Minibinder mutants against a PIN domain-containing protein

The target is a PIN domain-containing protein from Alphaproteobacteria.

Target sequence: MSAAFFDTNLIVYAADTDCEAPERRDMARSLLLNRDVTVSTQVLMEVYSVLRRKLGYAPQEAADWVHTLRDETVVVPGPEDVISAIDTAHRFDISHWDGLILQAAGKAGLSLVYSEDLNHGQAYGPVTVCNPFIEDFLA

Starting binder sequence: SRPLHIVRRGAKVHGSLAARQVSQILERARQDPGISDAETLRRIADAIAEYLREFRKHVEKVLREAQ

Backbone model:
Amino acid sequence: MSAAFFDTNLIVYAADTDCEAPERRDMARSLLLNRDVTVSTQVLMEVYSVLRRKLGYAPQEAADWVHTLRDETVVVPGPEDVISAIDTAHRFDISHWDGLILQAAGKAGLSLVYSEDLNHGQAYGPVTVCNPFIEDFLA
Amino acid sequence: SRPLHIVRRGAKVHGSLAARQVSQILERARQDPGISDAETLRRIADAIAEYLREFRKHVEKVLREAQ
């Protein structure tokens, strides 16, 4: 069974108790609960930020999510990983933050990234992106 | 072990969700004096019951997959 890399919005949907898109919340929760999880230090920081700023989490509540994820596989980029991510971003004409997500998944040896923000089904080198929130994926 | 790791993650996830719901219920009661203490406590009890149902489902799924 292959692990997958989880982009930030998967975690955010799972944590959103008042989510206006309950099908997305339920899908994100199912993936988070039932799959082998890999994230990166970038995802940890982004999760904390979004929970605090968009969902109104108190500091300790948001930090508890980071503590939960720290016990999973966490990719830690070094300087060369950042350089590689910039090159990836240029090659595929995406943001350098998305480039770092893809680079981290590749560094972990993963072929699959769950992401809302990248093109569903697109291969970015060795990594394929799956947007699990599109209607056809659920059907 | 992998099954117990998955259950441990599930306990943290479901626990965080329940705690967040309870915090939200308490904040709404603070903001709306029309909500009685009894109604607030009922909503909290319902949130706890939901947590237990969902965590039990998670554990049962992990058990089935480990067999």

All structures and outcomes here come from computation, not from experiment.

What does R20Q, in the binder's first helix, do to affinity for the target? It is predicted to lower it sharply. The binder's R20 rests against target T17 and Y57, hydrogen bonds to the backbone of L55 and G56, and forms a salt bridge with E61. With glutamine, no reliable bound arrangement emerges, perhaps because this side chain cannot supply the same mix of packing and polar bonds. The starting design remains the current lead.

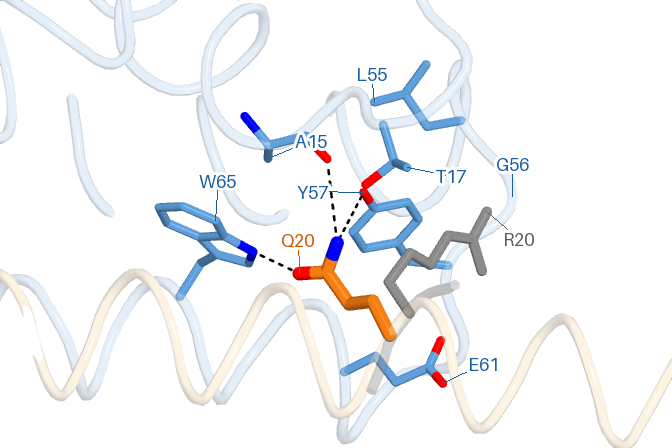
Binder mutation R20Q, with the old side chain in gray, the new one in orange and target residues, including T17, Y57 and E61, in blue. Only one of the repeated predictions is pictured each time, with dashes for its possible hydrogen bonds; the text counts only contacts that most of the models share.

Would L17I, in the first helix, compromise the binder's hold on the target? Probably not: the predicted hold stays about the same, and leucine is kept. Leucine lies against target A15, R29 and W65, whereas isoleucine retains only R29. The binder's R20 also loses its bond to target G56, but binder V13 gains contact with target L32, which may compensate.

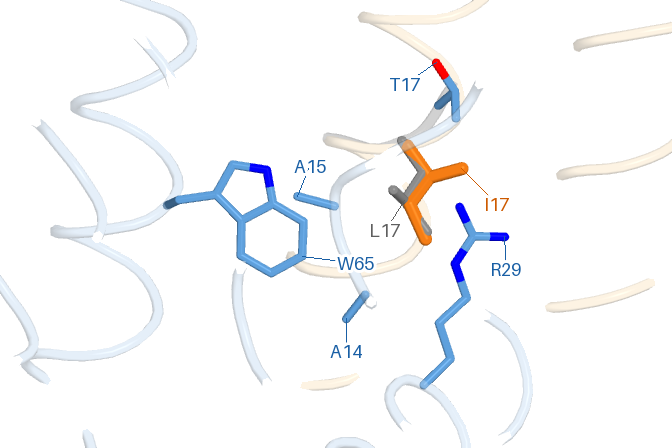
Binder mutation L17I beside target A15, R29 and W65.

How does the L17A mutant compare with the current lead? It is predicted to fall far behind. The binder can no longer be placed on the target with confidence. Alanine's methyl group is probably too small to fill the space that leucine occupies among target A15, R29 and W65.

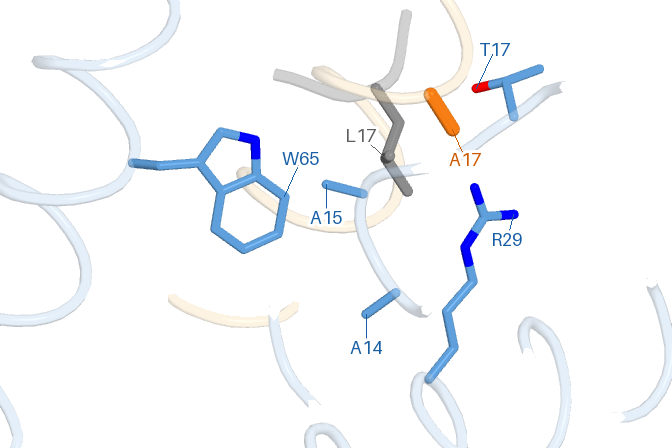
Binder mutation L17A beside target A15, R29 and W65.

What do H5K and K12Y, both in the first helix, do to affinity? Together they lower the predicted affinity. The binder's H5 hydrogen bonds to target E72, while lysine there only grazes D71 and E72. Tyrosine at binder position 12 keeps the contact with target T68 but, being uncharged, gives up the salt bridge to D71. Either loss along this acidic stretch could be responsible.

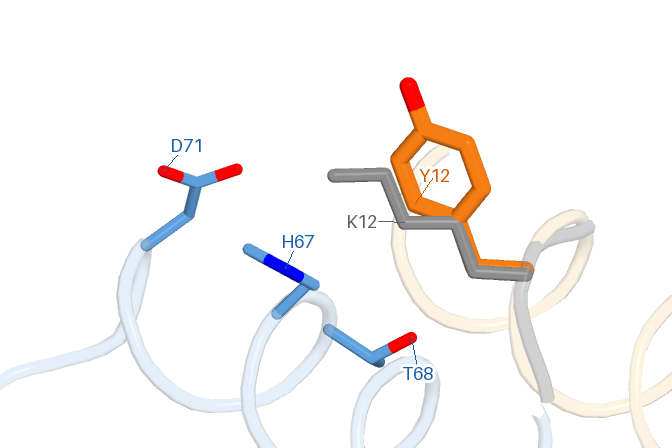
Binder mutation K12Y with target H67, T68 and D71.

Would L17W loosen the binder's hold? That is unlikely, as the computed hold is about the same, and the lead does not change. Tryptophan keeps target R29 and trades A15 and W65 for contact with L33 and a hydrogen bond to the A14 backbone. Binder V13 gains target L32, and binder R20 exchanges its bond to target G56 for one to Y57. The site seems able to take a large ring, with gains offsetting losses.

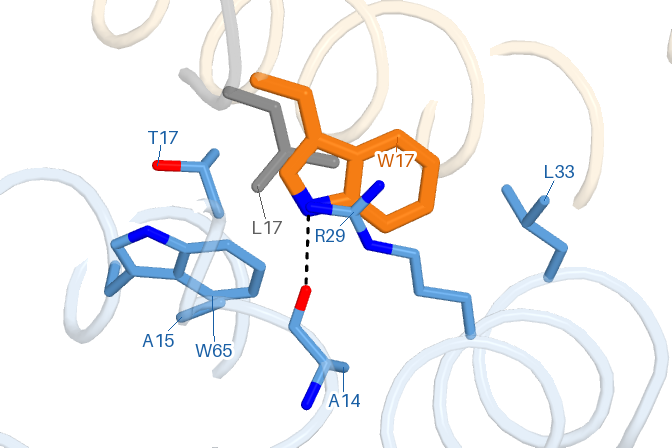
Binder mutation L17W among target A14, R29, L33 and W65.

How does S16D, in the first helix, fare against the current lead? It is expected to do far worse. The binder's small serine sits against target W65, and with aspartate no dependable complex is modelled. A likely reason is the cost of burying a negative charge against an aromatic ring, with the acidic target D64 nearby.

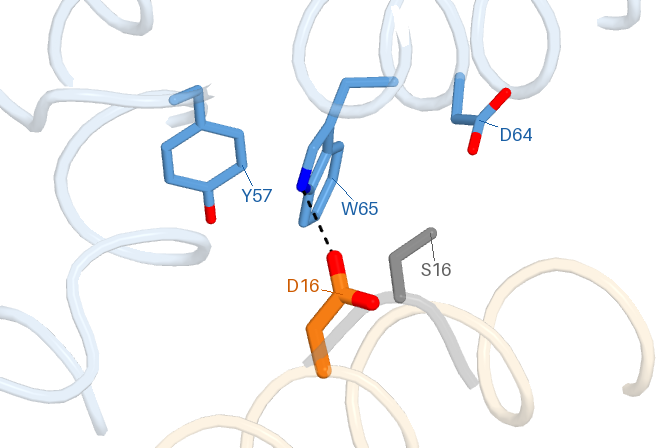
Binder mutation S16D with target Y57, D64 and W65.

What effect does L17M have on affinity? It lowers the computed affinity. Methionine keeps target R29 but loses A15 and W65, and binder R20 loses its bond to target G56. Isoleucine had the same losses without a clear penalty, so they cannot be the whole explanation. Methionine's flexibility may add a cost, and this mutant lacks the extra contact between binder V13 and target L32 seen with isoleucine and tryptophan.

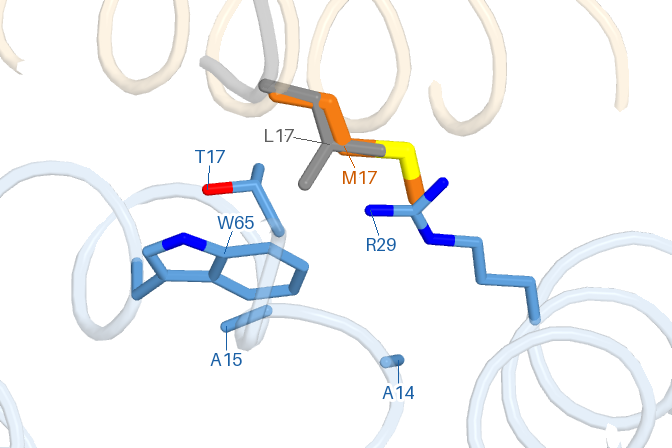
Binder mutation L17M beside target A15, R29 and W65.

Would R20G compromise the hold on the target? Yes, it is predicted to do so severely, leaving no convincing bound position. Glycine has no side chain to replace arginine's packing on target T17 and Y57 or its bonds to L55, G56 and E61. It may also destabilize the binder's helix.

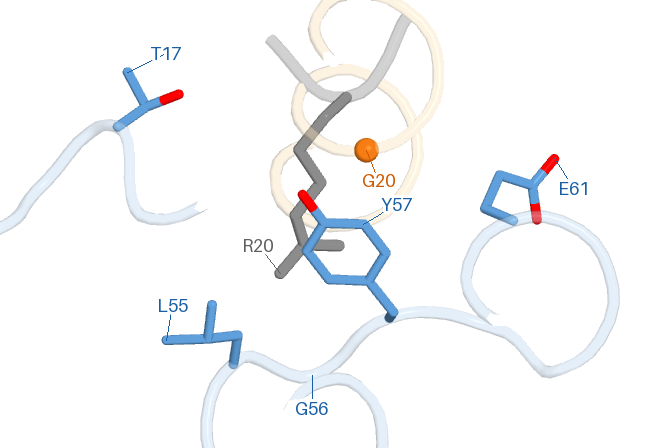
Binder mutation R20G with target T17, L55, G56, Y57 and E61.

How does a mutant with R9K and V13M in the first helix measure up to the current lead? It is predicted to underperform. Lysine preserves arginine's bonds to the backbone of target L32 and R35 and its salt bridge to E72, though its packing moves from E72 to L33. Methionine keeps valine's contacts with target L33 and W65 and adds R29. However, binder H5 loses its bond to target E72, and binder K12 and H14 lose their packing on target T68 and L33, respectively. This suggests a small shift of the helix, which cannot be assigned to either mutation alone.

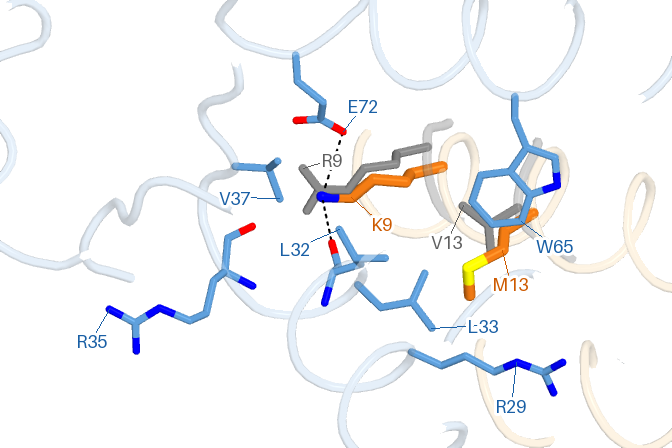
Binder mutations R9K and V13M with target R29, L32, L33, R35, W65 and E72.

What does R9W do to affinity? The predicted affinity drops steeply. Tryptophan lies against target L32, V37, T68 and E72 and still bonds to the L32 backbone, but arginine's R35 bond and E72 salt bridge are gone. Binder H5 and R20 also lose their bonds to target E72 and G56, respectively, and binder V13 leaves target W65. Extra nonpolar surface appears to be a poor substitute for the polar network here.

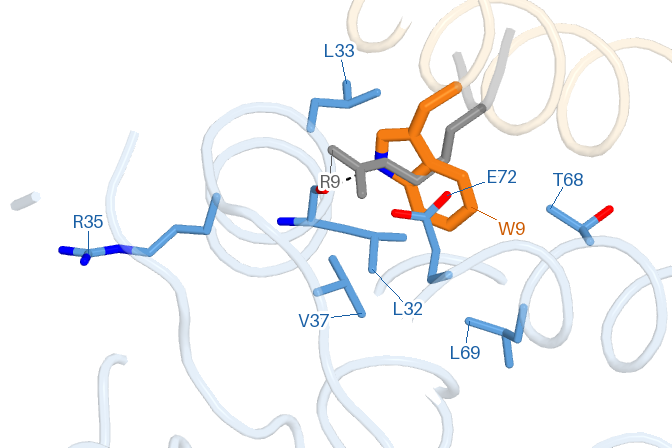
Binder mutation R9W with target L32, R35, V37, T68 and E72.

Would Y51Q, in the second helix, weaken the binder's hold? No, the hold is predicted to tighten, and this mutant becomes the current lead. Neither tyrosine nor glutamine makes lasting contact with the target, so the contacts do not explain the gain.

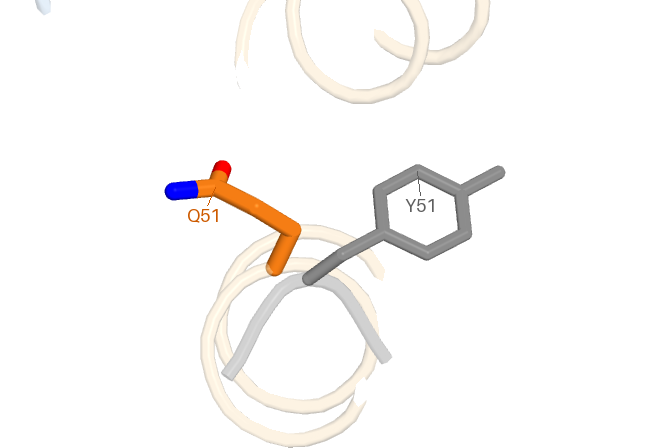
Binder mutation Y51Q, with no target residue close enough to draw.

How does adding K61Y, in the second helix, compare with the current lead? It is predicted to roughly match it and is not carried forward. Lysine and tyrosine both rest against target N34, which suggests that this contact does not depend on a positive charge.

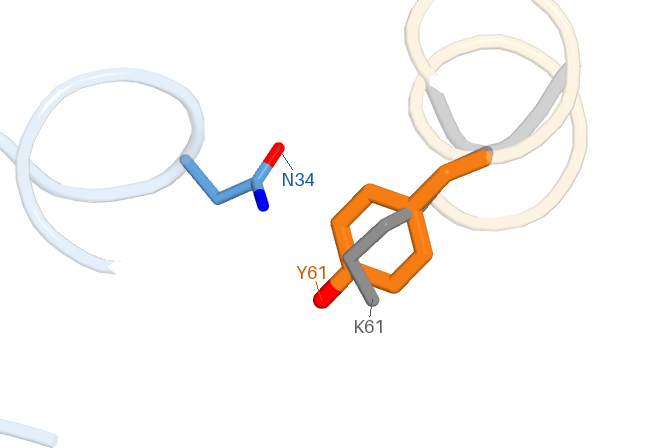
Binder mutation K61Y next to target N34.

What does R20H do to the binder's affinity? It raises the predicted affinity, and R20H joins Y51Q in the current lead. Histidine keeps the packing on target T17 and Y57 and the bond to the L55 backbone. The G56 bond disappears, and a hydrogen bond replaces the salt bridge to E61. A compact, rigid ring may make the essential contacts with less loss of freedom than arginine. Both residues end in a broad, flat group that donates hydrogen bonds, a role that glutamine's smaller amide may fill poorly.

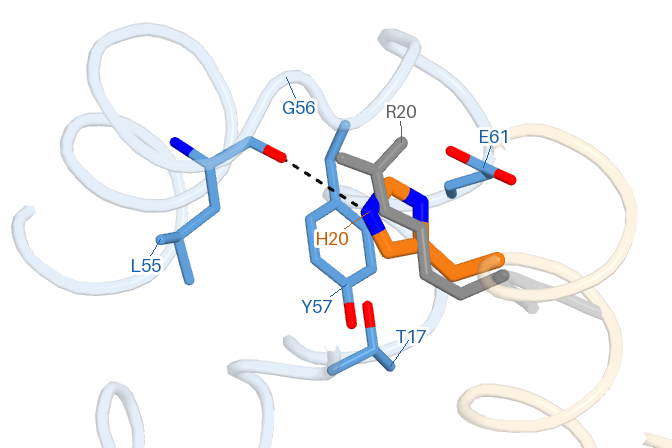
Binder mutation R20H with target T17, L55, Y57 and E61.

Would G10I and L17F, both in the first helix, compromise the hold? Yes, they are expected to damage it badly, and the modelled binder finds no trustworthy placement. Binder G10 just brushes target L33, so isoleucine might crowd that spot, while phenylalanine might fit poorly where leucine meets target A15, R29 and W65. The tolerance of tryptophan at position 17 argues against size alone being the problem there, but neither mutation is tested separately.

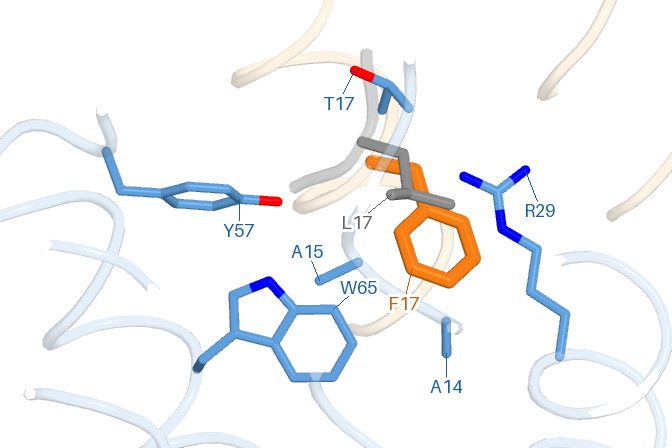
Binder mutation L17F among target A15, R29, Y57 and W65.

How does pairing R2K with H20Y, both in the first helix, compare with the current lead? The pair is predicted to do worse. Lysine retains arginine's salt bridge to target D36. Tyrosine keeps histidine's contacts with target T17, Y57 and L55 but loses the bond to E61, and binder Q24 loses its bonds to target T17 and D18. The longer ring may disturb this end of the interface, although R2K could also contribute.

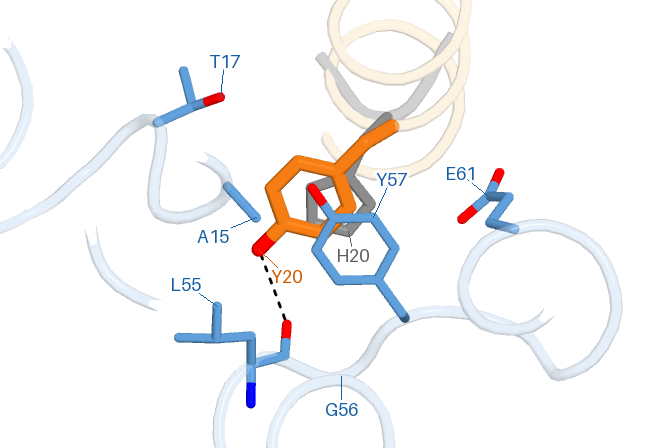
Binder mutation H20Y with target T17, L55, Y57 and E61.

What does R56A, in the second helix, do to affinity? Nothing meaningful: the computed affinity holds steady, and arginine stays. Neither side chain engages the target consistently, which fits the neutral result.

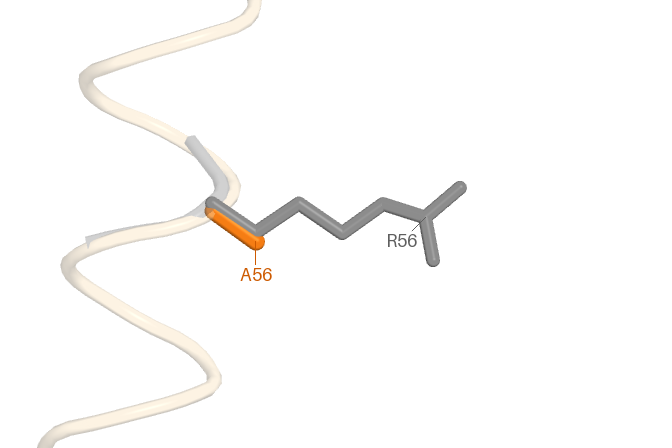
Binder mutation R56A, with no target residue near enough to show.

Would S23V, in the first helix, loosen the hold on the target? Yes, the predicted hold weakens. Serine's hydroxyl hydrogen bonds to target E61, whereas valine hardly meets that residue. Replacing a donor with a nonpolar group beside a carboxylate is the probable cost.

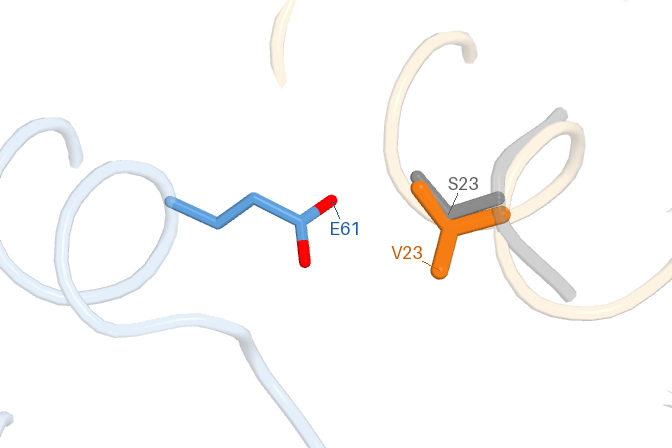
Binder mutation S23V next to target E61.

How do Q21H in the first helix and H58Y in the second fare against the current lead? Together they are predicted to underperform by a wide margin. At binder position 21, glutamine's packing on target T17 dwindles to a glancing touch. Tyrosine at 58 keeps histidine's contact with target L33 and adds a bond to its backbone, but binder R9 loses its own bond to that backbone, and binder K61 leaves target N34. Tyrosine may be competing with R9, though the two mutations' effects cannot be separated.

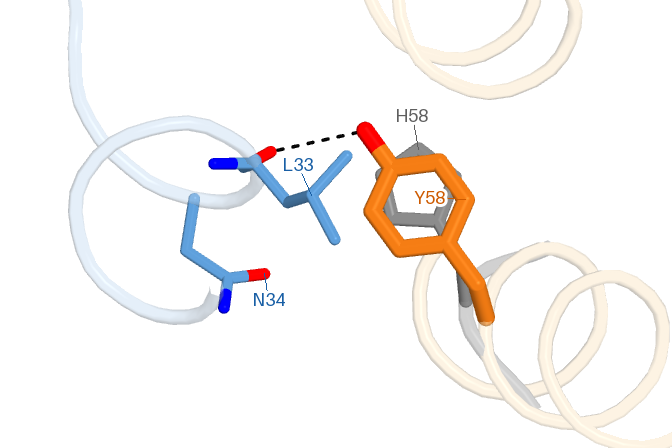
Binder mutation H58Y with target L33 and N34.

What do I6L in the first helix and D37E in the second do to affinity? They raise the predicted affinity, and both enter the current lead. Isoleucine at binder position 6 only skims target L33, and leucine skims L33 and R35. Position 37 has no stable contact before or after. Elsewhere, binder R2 gains a bond to the backbone of target N34, while binder R9 gains packing on target V37 and loses its L33 backbone bond. The start of the first helix may settle more favorably, but the credit belongs to the pair.

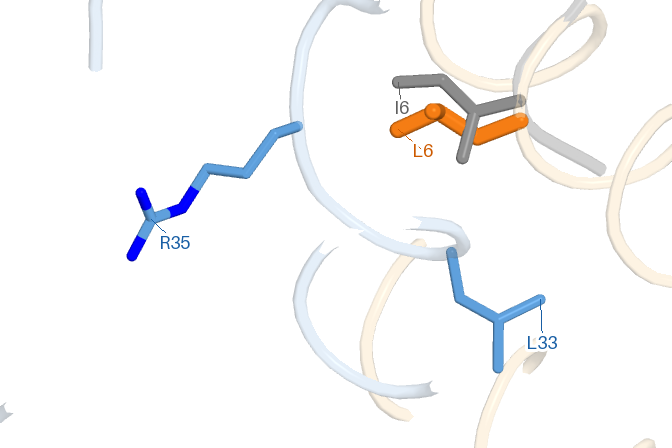
Binder mutation I6L with target L33 and R35.

The best design overall carries I6L, R20H, D37E and Y51Q. Its interface is modelled with confidence, and it is predicted to bind far better than the starting design.

Final binder sequence: SRPLHLVRRGAKVHGSLAAHQVSQILERARQDPGISEAETLRRIADAIAEQLREFRKHVEKVLREAQ

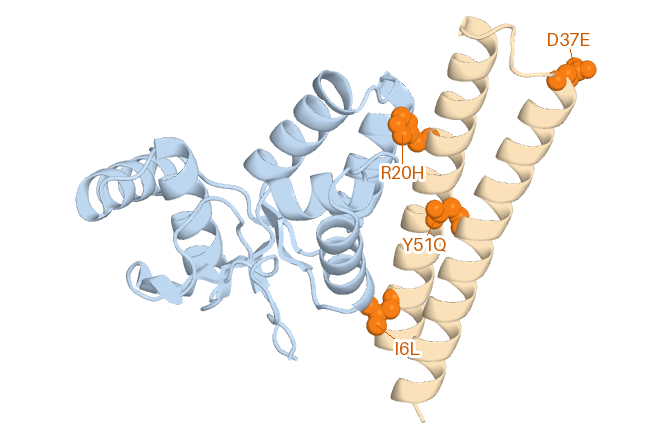
The whole final complex, with the target in pale blue, the binder in pale orange and the side chains that differ from the start as orange spheres.

The predictions favor a binder whose first helix carries the interface, with a mostly nonpolar center and polar contacts on either side. In the center, they favor binder V13 against target L33 and W65, a small uncharged residue such as serine at 16, and a substantial hydrophobic residue at 17. Leucine, isoleucine and tryptophan serve about equally there, while methionine does worse and alanine far worse.

On one side, the predictions favor binder R2, H5, R9 and K12 facing the acidic target residues D36, D71 and E72, with R9 also bonding to the target backbone. On the other, they favor histidine over arginine at binder position 20 and serine at 23, both bonding to target E61, with binder Q21 and Q24 meeting the target loop at T17 and D18. The second helix adds H58 against target L33 and either lysine or tyrosine at 61 against target N34. Positions without steady contact can also matter, as Y51Q shows.

The changes predicted to be harmful also include tryptophan at binder position 9, aspartate at 16, glutamine or glycine at 20, and valine at 23. H5K with K12Y, R9K with V13M, G10I with L17F, R2K with H20Y, and Q21H with H58Y are disfavored as pairs, with the role of each member unresolved.